Designing an antibody against a Burkholderiaceae helix-turn-helix protein

An exposed leucine on a helix is the landmark of this site, on a helix-turn-helix domain-containing protein from Burkholderiaceae. All structures and outcomes here are computed predictions, and none is an experimental measurement.

Target sequence: MLETHMSCVYGKRPNMSSVGARLREERRRLGLTQDQLALIAGVTRRAQTRYETDANSASSAYFSAIAEVGIDVLYVLTGRRAIPVQATLSEEELALLDNYRHSSREDQAAMRRMGLAMSKQTSEKKRNGTTGGA

Starting antibody Fv: VH: EVQLVQSGAEVKKPGSSVKVSCKASGGTFSSPYASWVRQAPGQGLEWMGVINTVQGLPNYAQKFQGRVTITADESTSTAYMELSSLRSEDTAVYYCARSLSRPSFMKLAYWGQGTLVTVSS VL: NFMLTQPHSVSESPGKTVTISCTRSSGSIGSGYVQWYQQRPGSAPTTVIYEDSKRPSGVPDRFSGSIDSSSNSASLTISGLKTEDEADYYCQSFDISTVSLVFGGGTKLTVL

This is the structural model for those sequences.
């Protein structure tokens, strides 16, 4: 499960296809026609076709619009996909998060208080174990 | 601020068509989209379709595909919805609505006053 | 495609808090933003929440929206209920598979 060391990291090597090709790939992944994505993005079908063939570059406003419907704009622009933070967590960390999410509001608050207390205890032990004669 | 003013109530016979207008005034909209939503008596809201009023590109809910035509006249800031082959179950209040933010049509912010269309024999 | 299910009616006393649920039948509630509309009798709808939890200008902060992925639902919460809050409330999301807006069935809020 854990693949990276960062909160938001790149997964595989960049896909070296063009921006237009990755845009077409993402549109097809969502099952959208060029007319449908054009409608969502506020552009003509011709403009959409030209973006997908790299004949024109799309604006930041275009990318903002298509991101709202689940186009992976990072992937389209860079060839790299963002990895969700949950994919970088150990099995034990995922289980703890799942237990927290399935607990009552009162128990969640208790878990947060216990987690804070234990982390402070560990920090105090670490500080107390450090010899200060240096 | 901006307003959406719709055409008046209509009484129609089964099998006929109705065309409802929606004029924008009092400013500019941040989004070019105009949606049509209807509400039968005592029922909920039902989305019919959308048009990009600048480009003239429409999209229709599957239920209305083949019966609805949504158009726009940019020069008059007016959108139109035409529903053909009317039936008694098409009796409803028809609303135009425009989007909250660019460039999306997914978030409605401005609503017309509604147009009652009654379909009766 | 999916449906959004709301309770048919809810009621509560002035000054109290009410929560209106909106449950998505298939696919994740989190896959698209949820809007909430208020409709008073004889009037057009108005937007009270957009993008799950944001309020348009002029909507009081006693209106709040939230998402609960575990129950696959959105919620509209109205605290400090006033008689003027008596209205029908609709949730709405976007269905990418049909490129369509989907409305919940509506909830009639009565303020006793």
């Amino acid at each position: 499960m854990l693949e990276t060391h960062m909160s938001c990291v790149y997964g595989k090597r960049p896909n070296m296809s063009s921006v237009g090709a990755r845009l077409r790939e993402e549109r097809r992944r969502l099952g959208l026609t060029q007319d449908q994505l054009a409608l969502i993005a506020g552009v003509t079908r011709r403009a959409q076709t030209r973006y997908e063939t790299d004949a024109n570059s799309a604006s930041s406003a275009y990318f903002s619009a298509i991101a709202e419907v689940g186009i992976d704009v990072l992937y389209v622009l860079t060839g790299r996909r963002a990895i969700p933070v949950q994919a970088t967590l150990s099995e034990e960390e995922l289980a703890l998060l799942d237990n927290y999410r399935h607990s009552s509001r009162e128990d969640q608050a208790a878990m947060r208080r216990m987690g804070l207390a234990m982390s402070k205890q560990t920090s105090e032990k670490k500080r107390n174990g450090t010899t200060g004669g240096a | 601020e901006v307003q959406l003013v719709q055409s008046g109530a209509e009484v129609k016979k089964p099998g006929s068509s109705v065309k409802v207008s929606c004029k924008a005034s009092g400013g500019t909209f941040s989004s070019p989209y105009a949606s049509w939503v209807r509400q039968a008596p005592g029922q909920g809201l039902e989305w019919m379709g959308v048009i990009n009023t600048v480009q003239g590109l429409p999209n229709y809910a599957q239920k209305f595909q083949g019966r609805v035509t949504i158009t726009a006249d940019e020069s008059t800031s007016t959108a139109y919805m035409e529903l053909s082959s009317l039936r008694s179950e098409d009796t409803a209040v028809y609303y135009c609505a425009r989007s909250l933010s660019r460039p999306s049509f997914m978030k409605l912010a401005y609503w017309g006053q509604g147009t009652l269309v009654t379909v009766s024999s | 495609n999916f449906m959004l299910t709301q309770p048919h009616s809810v009621s509560e006393s002035p000054g109290k808090t009410v929560t209106i649920s909106c449950t998505r039948s298939s696919g994740s509630i989190g896959s698209g933003y949820v809007q909430w509309y208020q409709q008073r009798p004889g009037s057009a709808p108005t937007t009270v929440i957009y993008e799950d939890s944001k309020r348009p200008s002029g909507v009081p902060d006693r209106f709040s929206g939230s998402i609960d992925s575990s129950s696959n639902s959105a919620s509209l919460t109205i605290s400090g209920l006033k008689t003027e809050d008596e209205a029908d409330y609709y949730c709405q999301s976007f269905d990418i598979s049909t490129v369509s807006l989907v409305f919940g069935g509506g909830t009639k809020l009565t303020v006793l």

Numbering is sequential along each chain. Binder residues are marked VH or VL, and unmarked residues belong to the target.

The leucine is L39, initially surrounded by VH Y33, VH L57, VH N59 and VH F105. Its helix also presents Q36 and I40, then turns into a loop of G42, V43 and T44. Another helix supplies E68 and V69. Each variant is built on the running best and compared with it, and its replacements are kept only where stated.

1. VH V50→A and VH K107→G shorten a valine that grazes L39 and a lysine that forms a salt bridge with E68. The pair is predicted to be strongly deleterious. No reliable binding geometry emerges, so loss of the charge pairing is only one possible cause.

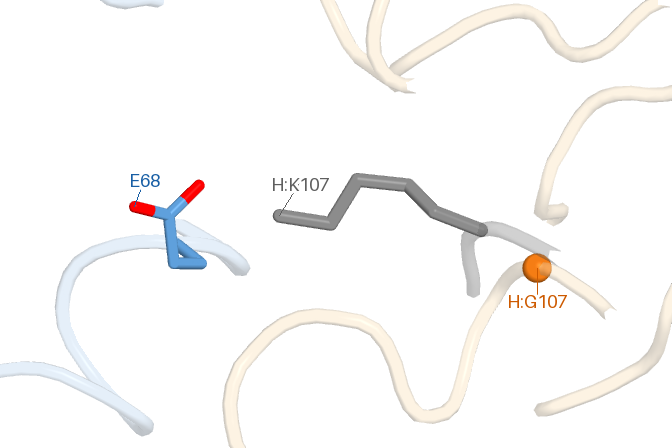
VH K107→G is shown near E68, with the old side chain gray, the new residue orange and the target blue. In every panel, a dashed line is a polar contact in that particular model; only those that persist from model to model count as bonds in the text.

2. VH P103→L replaces a proline resting against A65, and VL I96→F an isoleucine against L32 and V69. This variant is far inferior by the score. It cannot be placed confidently on the target, leaving crowding or an altered loop shape as conjectures.

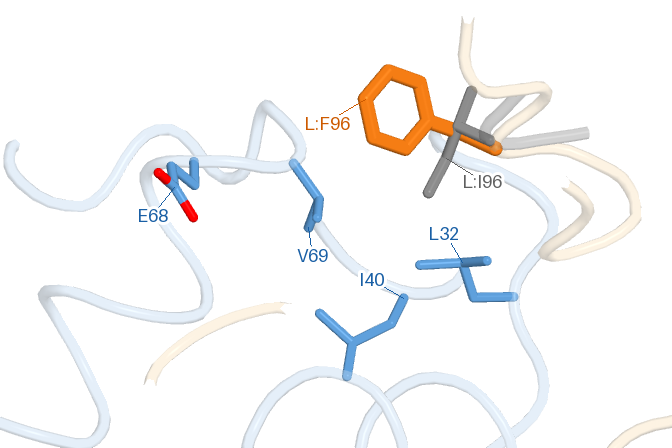
VL I96→F is shown with L32, I40, E68 and V69.

3. VH S104→A removes a hydroxyl from a residue brushing E68, while VL I96→V trims the side chain touching L32 and V69. The combination is predicted to be neutral. The alanine makes no lasting contact and VH L57 leaves A38, but the valine keeps both partners, suggesting that the extra methyl group is dispensable.

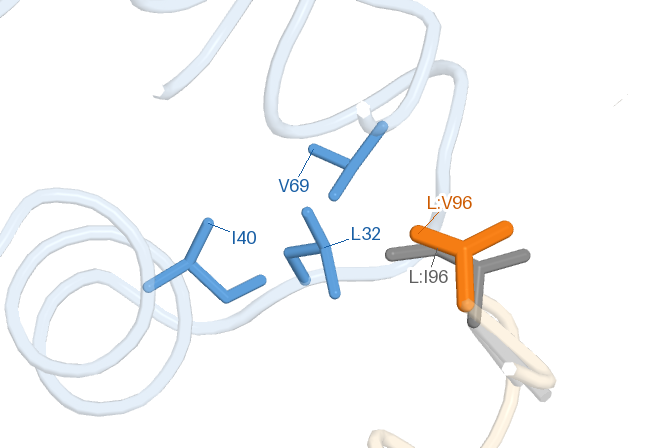
VL I96→V appears beside L32, I40 and V69.

4. VH P32→K and VH P58→T replace two prolines, neither in steady contact with the target. The variant is expected to be a stronger binder and becomes the running best. The lysine finds no stable partner, the threonine only skims L39, and VH N59 loses L39. These contacts do not explain the gain; removing proline's backbone constraint may let the loops settle differently.

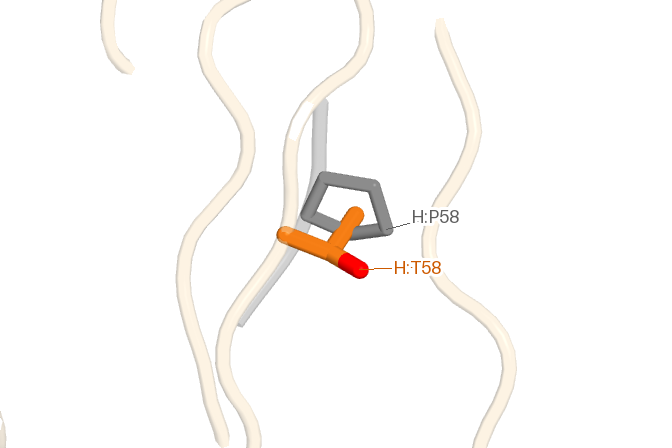
VH P58→T is shown with no target residue close enough to draw.

5. VH N52→F enlarges a residue lightly touching L39 and G42, and VH L57→Q puts an amide where leucine lies against D35, A38 and L39. The score is essentially unchanged. The phenylalanine meets G42 and V43, while the glutamine keeps L39 and hydrogen-bonds to the D35 backbone. VH N59 regains L39 and VH Q55 loses V43, so gains and losses may cancel.

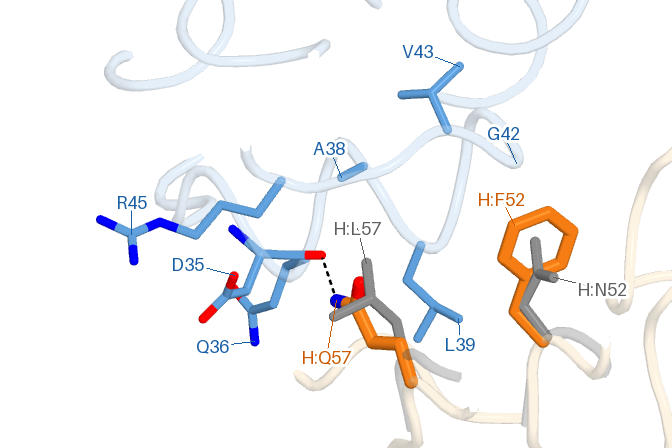
VH L57→Q and VH N52→F are shown with D35, A38, L39, G42 and V43.

6. VL Y33→K changes a tyrosine with no steady target contact, and VL I96→V again shortens the isoleucine against L32 and V69. The pair is predicted to be beneficial, and both are kept. The valine retains its partners and the lysine has none. E68 loses both its salt bridge to VH K107 and its proximity to the like-charged VL E51. Since the valine earlier belonged to a neutral pair, the lysine may help through electrostatics, though it is not tested alone.

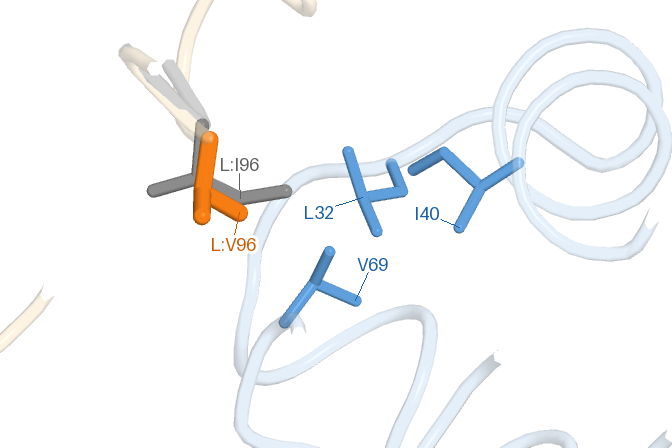
VL I96→V is drawn with L32, I40 and V69.

7. VH F105→I replaces the ring covering L39 and I40, and VH M106→K the methionine against V69. A weaker binder is expected. The isoleucine reaches only L39, while the lysine turns to E68, forming a salt bridge and a backbone hydrogen bond. These polar gains apparently do not repay the lost hydrophobic contacts.

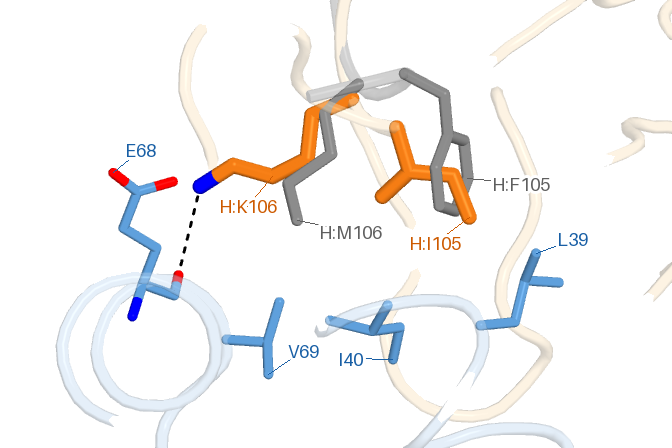
VH M106→K and VH F105→I appear with L39, I40, E68 and V69.

8. VH K32→Y alters a residue without a steady partner, and VL F94→V removes a ring lying against V69. By the score, the result is much inferior. Neither new residue engages the target, VH M106 loses V69, and VL V96 loses L32. The VL F94 ring may therefore support a whole hydrophobic cluster.

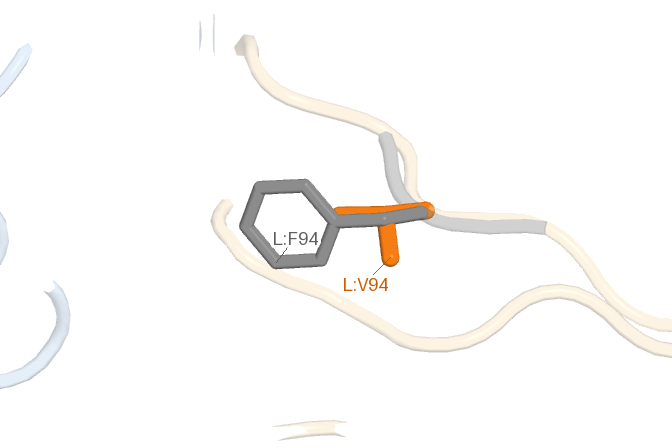
VL F94→V is shown with the old binder laid onto the new pose and no target residue near enough to draw.

9. VH Y33→G removes a tyrosine that contacts L39 and hydrogen-bonds to the L39 and G42 backbone, while VL V99→S replaces a valine against Q36 and I40. The predicted effect is strongly deleterious. The glycine has no lasting contact, and the serine merely brushes L32, Q36 and I40. VH V50 now meets L39 and VH R102 bonds to the A41 backbone, but these seem poor substitutes.

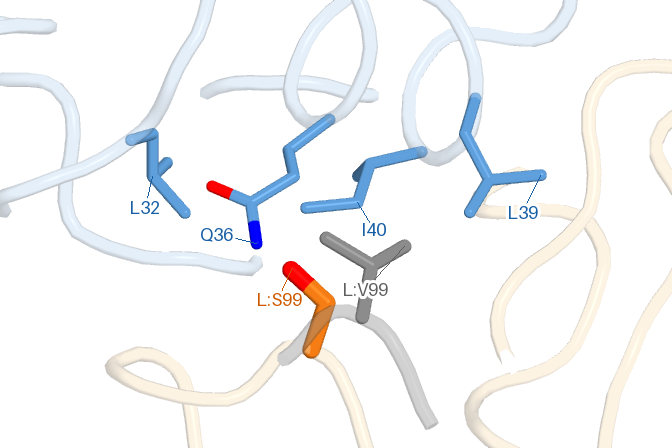
VL V99→S is shown with L32, Q36, L39 and I40.

10. VH S104→G changes the serine grazing E68, and VH M106→V shortens the methionine against V69. This variant is inferior by the score. The glycine only skims I40, and the valine holds no target contact. Valine probably lacks the reach for V69, although glycine could also loosen the loop.

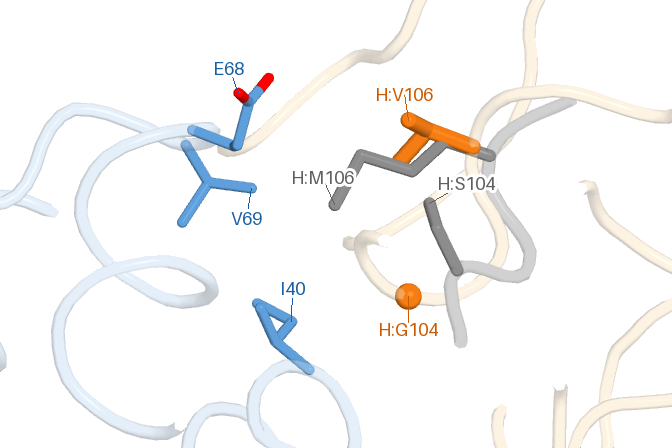
VH M106→V and VH S104→G are drawn with I40, E68 and V69.

11. VH Q55→F replaces a glutamine lying along V43 and T44, and VL D52→N removes a charge with no steady target contact. The prediction is neutral. The ring covers G42, V43 and T44, while the asparagine stays unengaged. Extra nonpolar contact with this loop seems to offer little.

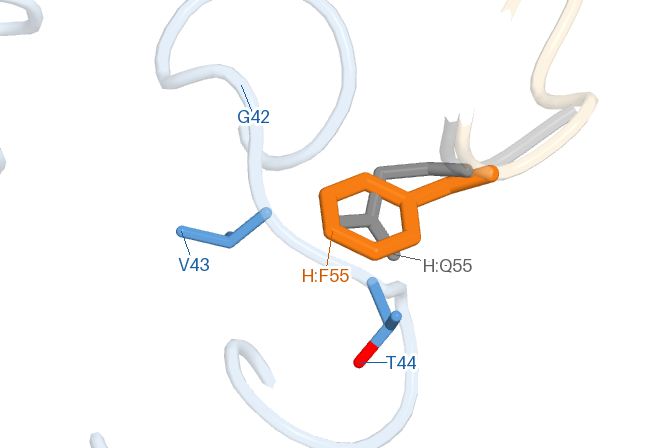
VH Q55→F appears beside G42, V43 and T44.

12. VH Q55→N shortens that same glutamine against V43 and T44, and VL G32→Q adds a side chain where there is no stable contact. The variant is superior by the score and becomes the running best. The asparagine hydrogen-bonds to the V43 backbone and the new glutamine to the E68 backbone, although VL V96 loses L32. Either bond, or both, could account for the gain.

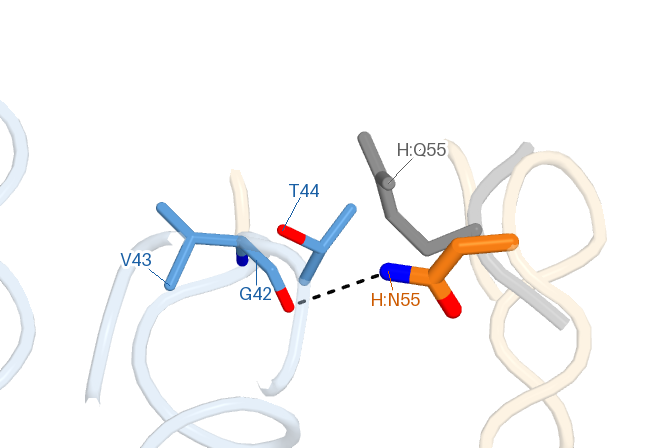
VH Q55→N is shown with G42, V43 and T44.

13. VH L57→I reshapes the leucine against D35, A38 and L39, and VH M106→D puts an acid in place of the methionine against V69. The pair is predicted to be deleterious. The isoleucine touches L39 and T44, the aspartate sits near E68, and VH F105 loses I40. Charge repulsion and lost packing plausibly outweigh a restored salt bridge from VH K107 to E68.

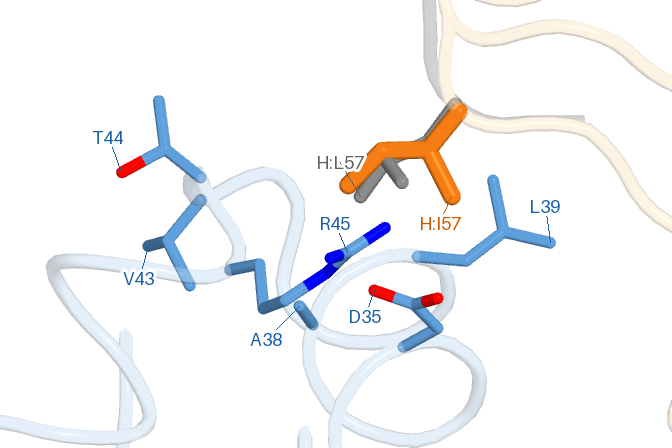
VH L57→I is shown with D35, A38, L39 and T44.

14. VL S31→A changes a serine in glancing contact with E68, and VL V99→L enlarges the valine against Q36 and I40. This is expected to be a much weaker binder. The alanine has no steady contact, and the leucine adds L32 to the existing partners, but VL F94 loses V69. The added bulk may disturb its neighbors' fit.

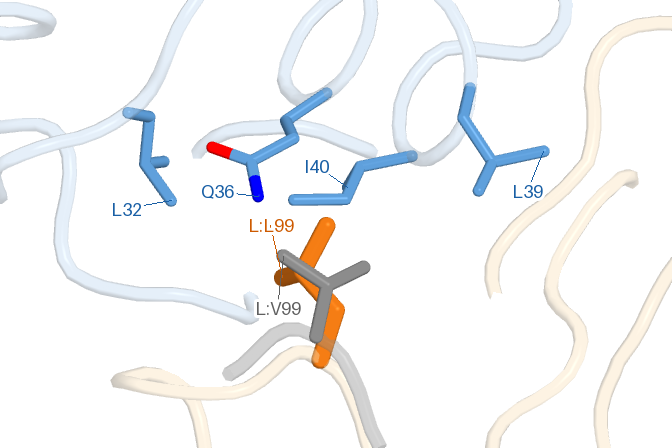
VL V99→L appears with L32, Q36, L39 and I40.

15. VH N55→Q and VL V96→I restore two starting residues, replacing an asparagine bonded to the V43 backbone and a valine touching V69. The outcome is inferior by the score. The glutamine lies along V43 and T44, the isoleucine reaches L32 and V69, and VH Y33 gains a bond to the I40 backbone. However, the backbone bonds to V43 and from VL Q32 to E68 both disappear, suggesting that they matter more than the added contacts.

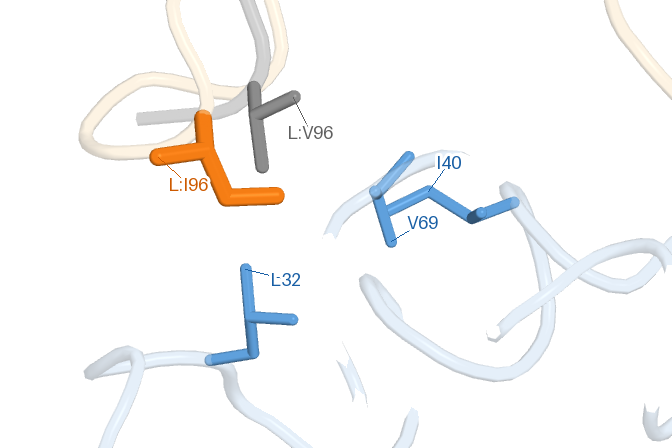
VL V96→I is drawn with L32, I40 and V69.

16. VH L57→F enlarges the leucine against D35, A38 and L39, and VL F94→I replaces the ring against V69. Together they are predicted to be strongly deleterious. The new phenylalanine shifts to T44 and R45, and the isoleucine fails to hold V69. VH F105 also loses L39, and VL Q32 its bond to E68, so the fit on both helices probably suffers.

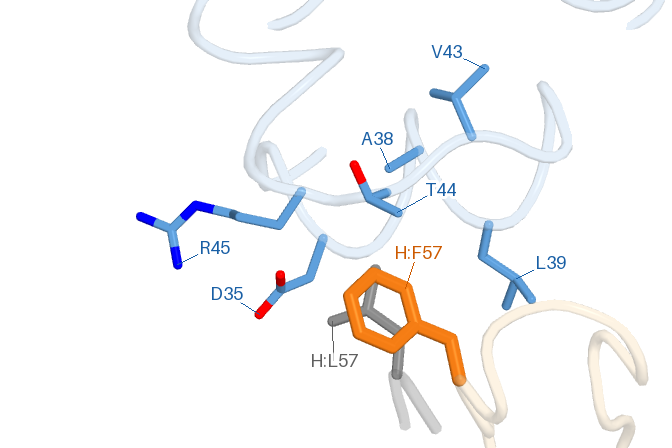
VH L57→F is shown with D35, A38, L39, T44 and R45.

The overall best is variant 12, carrying VH P32→K, VH Q55→N, VH P58→T, VL G32→Q, VL Y33→K and VL I96→V. It is expected to be a much stronger binder than the start. Its interface is confidently predicted, and in this final model VH K32 also hydrogen-bonds to the G42 backbone.

Final sequence: VH: EVQLVQSGAEVKKPGSSVKVSCKASGGTFSSKYASWVRQAPGQGLEWMGVINTVNGLTNYAQKFQGRVTITADESTSTAYMELSSLRSEDTAVYYCARSLSRPSFMKLAYWGQGTLVTVSS VL: NFMLTQPHSVSESPGKTVTISCTRSSGSIGSQKVQWYQQRPGSAPTTVIYEDSKRPSGVPDRFSGSIDSSSNSASLTISGLKTEDEADYYCQSFDVSTVSLVFGGGTKLTVL

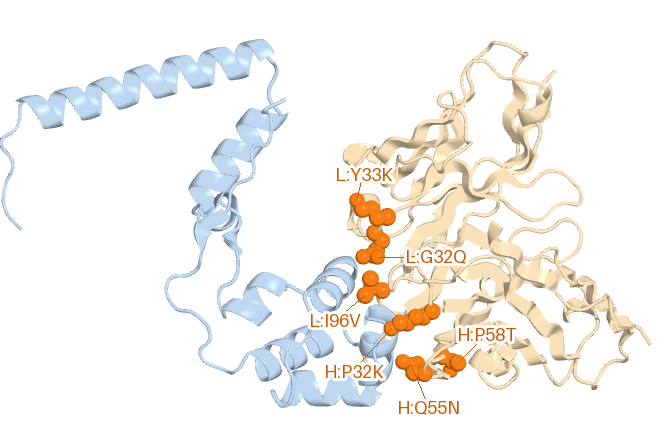
The final complex is shown with the target pale blue, the binder pale orange and side chains differing from the start as orange spheres.

The predictions favor a closely fitted hydrophobic center, although paired replacements leave individual contributions uncertain. Around L39 and I40, they favor aromatic VH Y33 and VH F105, leucine at VH 57 and a compact valine at VL 99. At V69, they favor the ring of VL F94 and the long nonpolar VH M106, with valine sufficient at VL 96.

At the rim, they favor hydrogen bonds to the target backbone: VH Y33 to L39 and G42, a short amide at VH 55 to V43, and a longer one at VL 32 to E68. Lysines at VH 32 and VL 33 and threonine at VH 58 accompany gains for less clear reasons. The predictions disfavor removing the central rings, shortening or charging VH 106, and making VL 99 larger or polar, even when new contacts appear in exchange.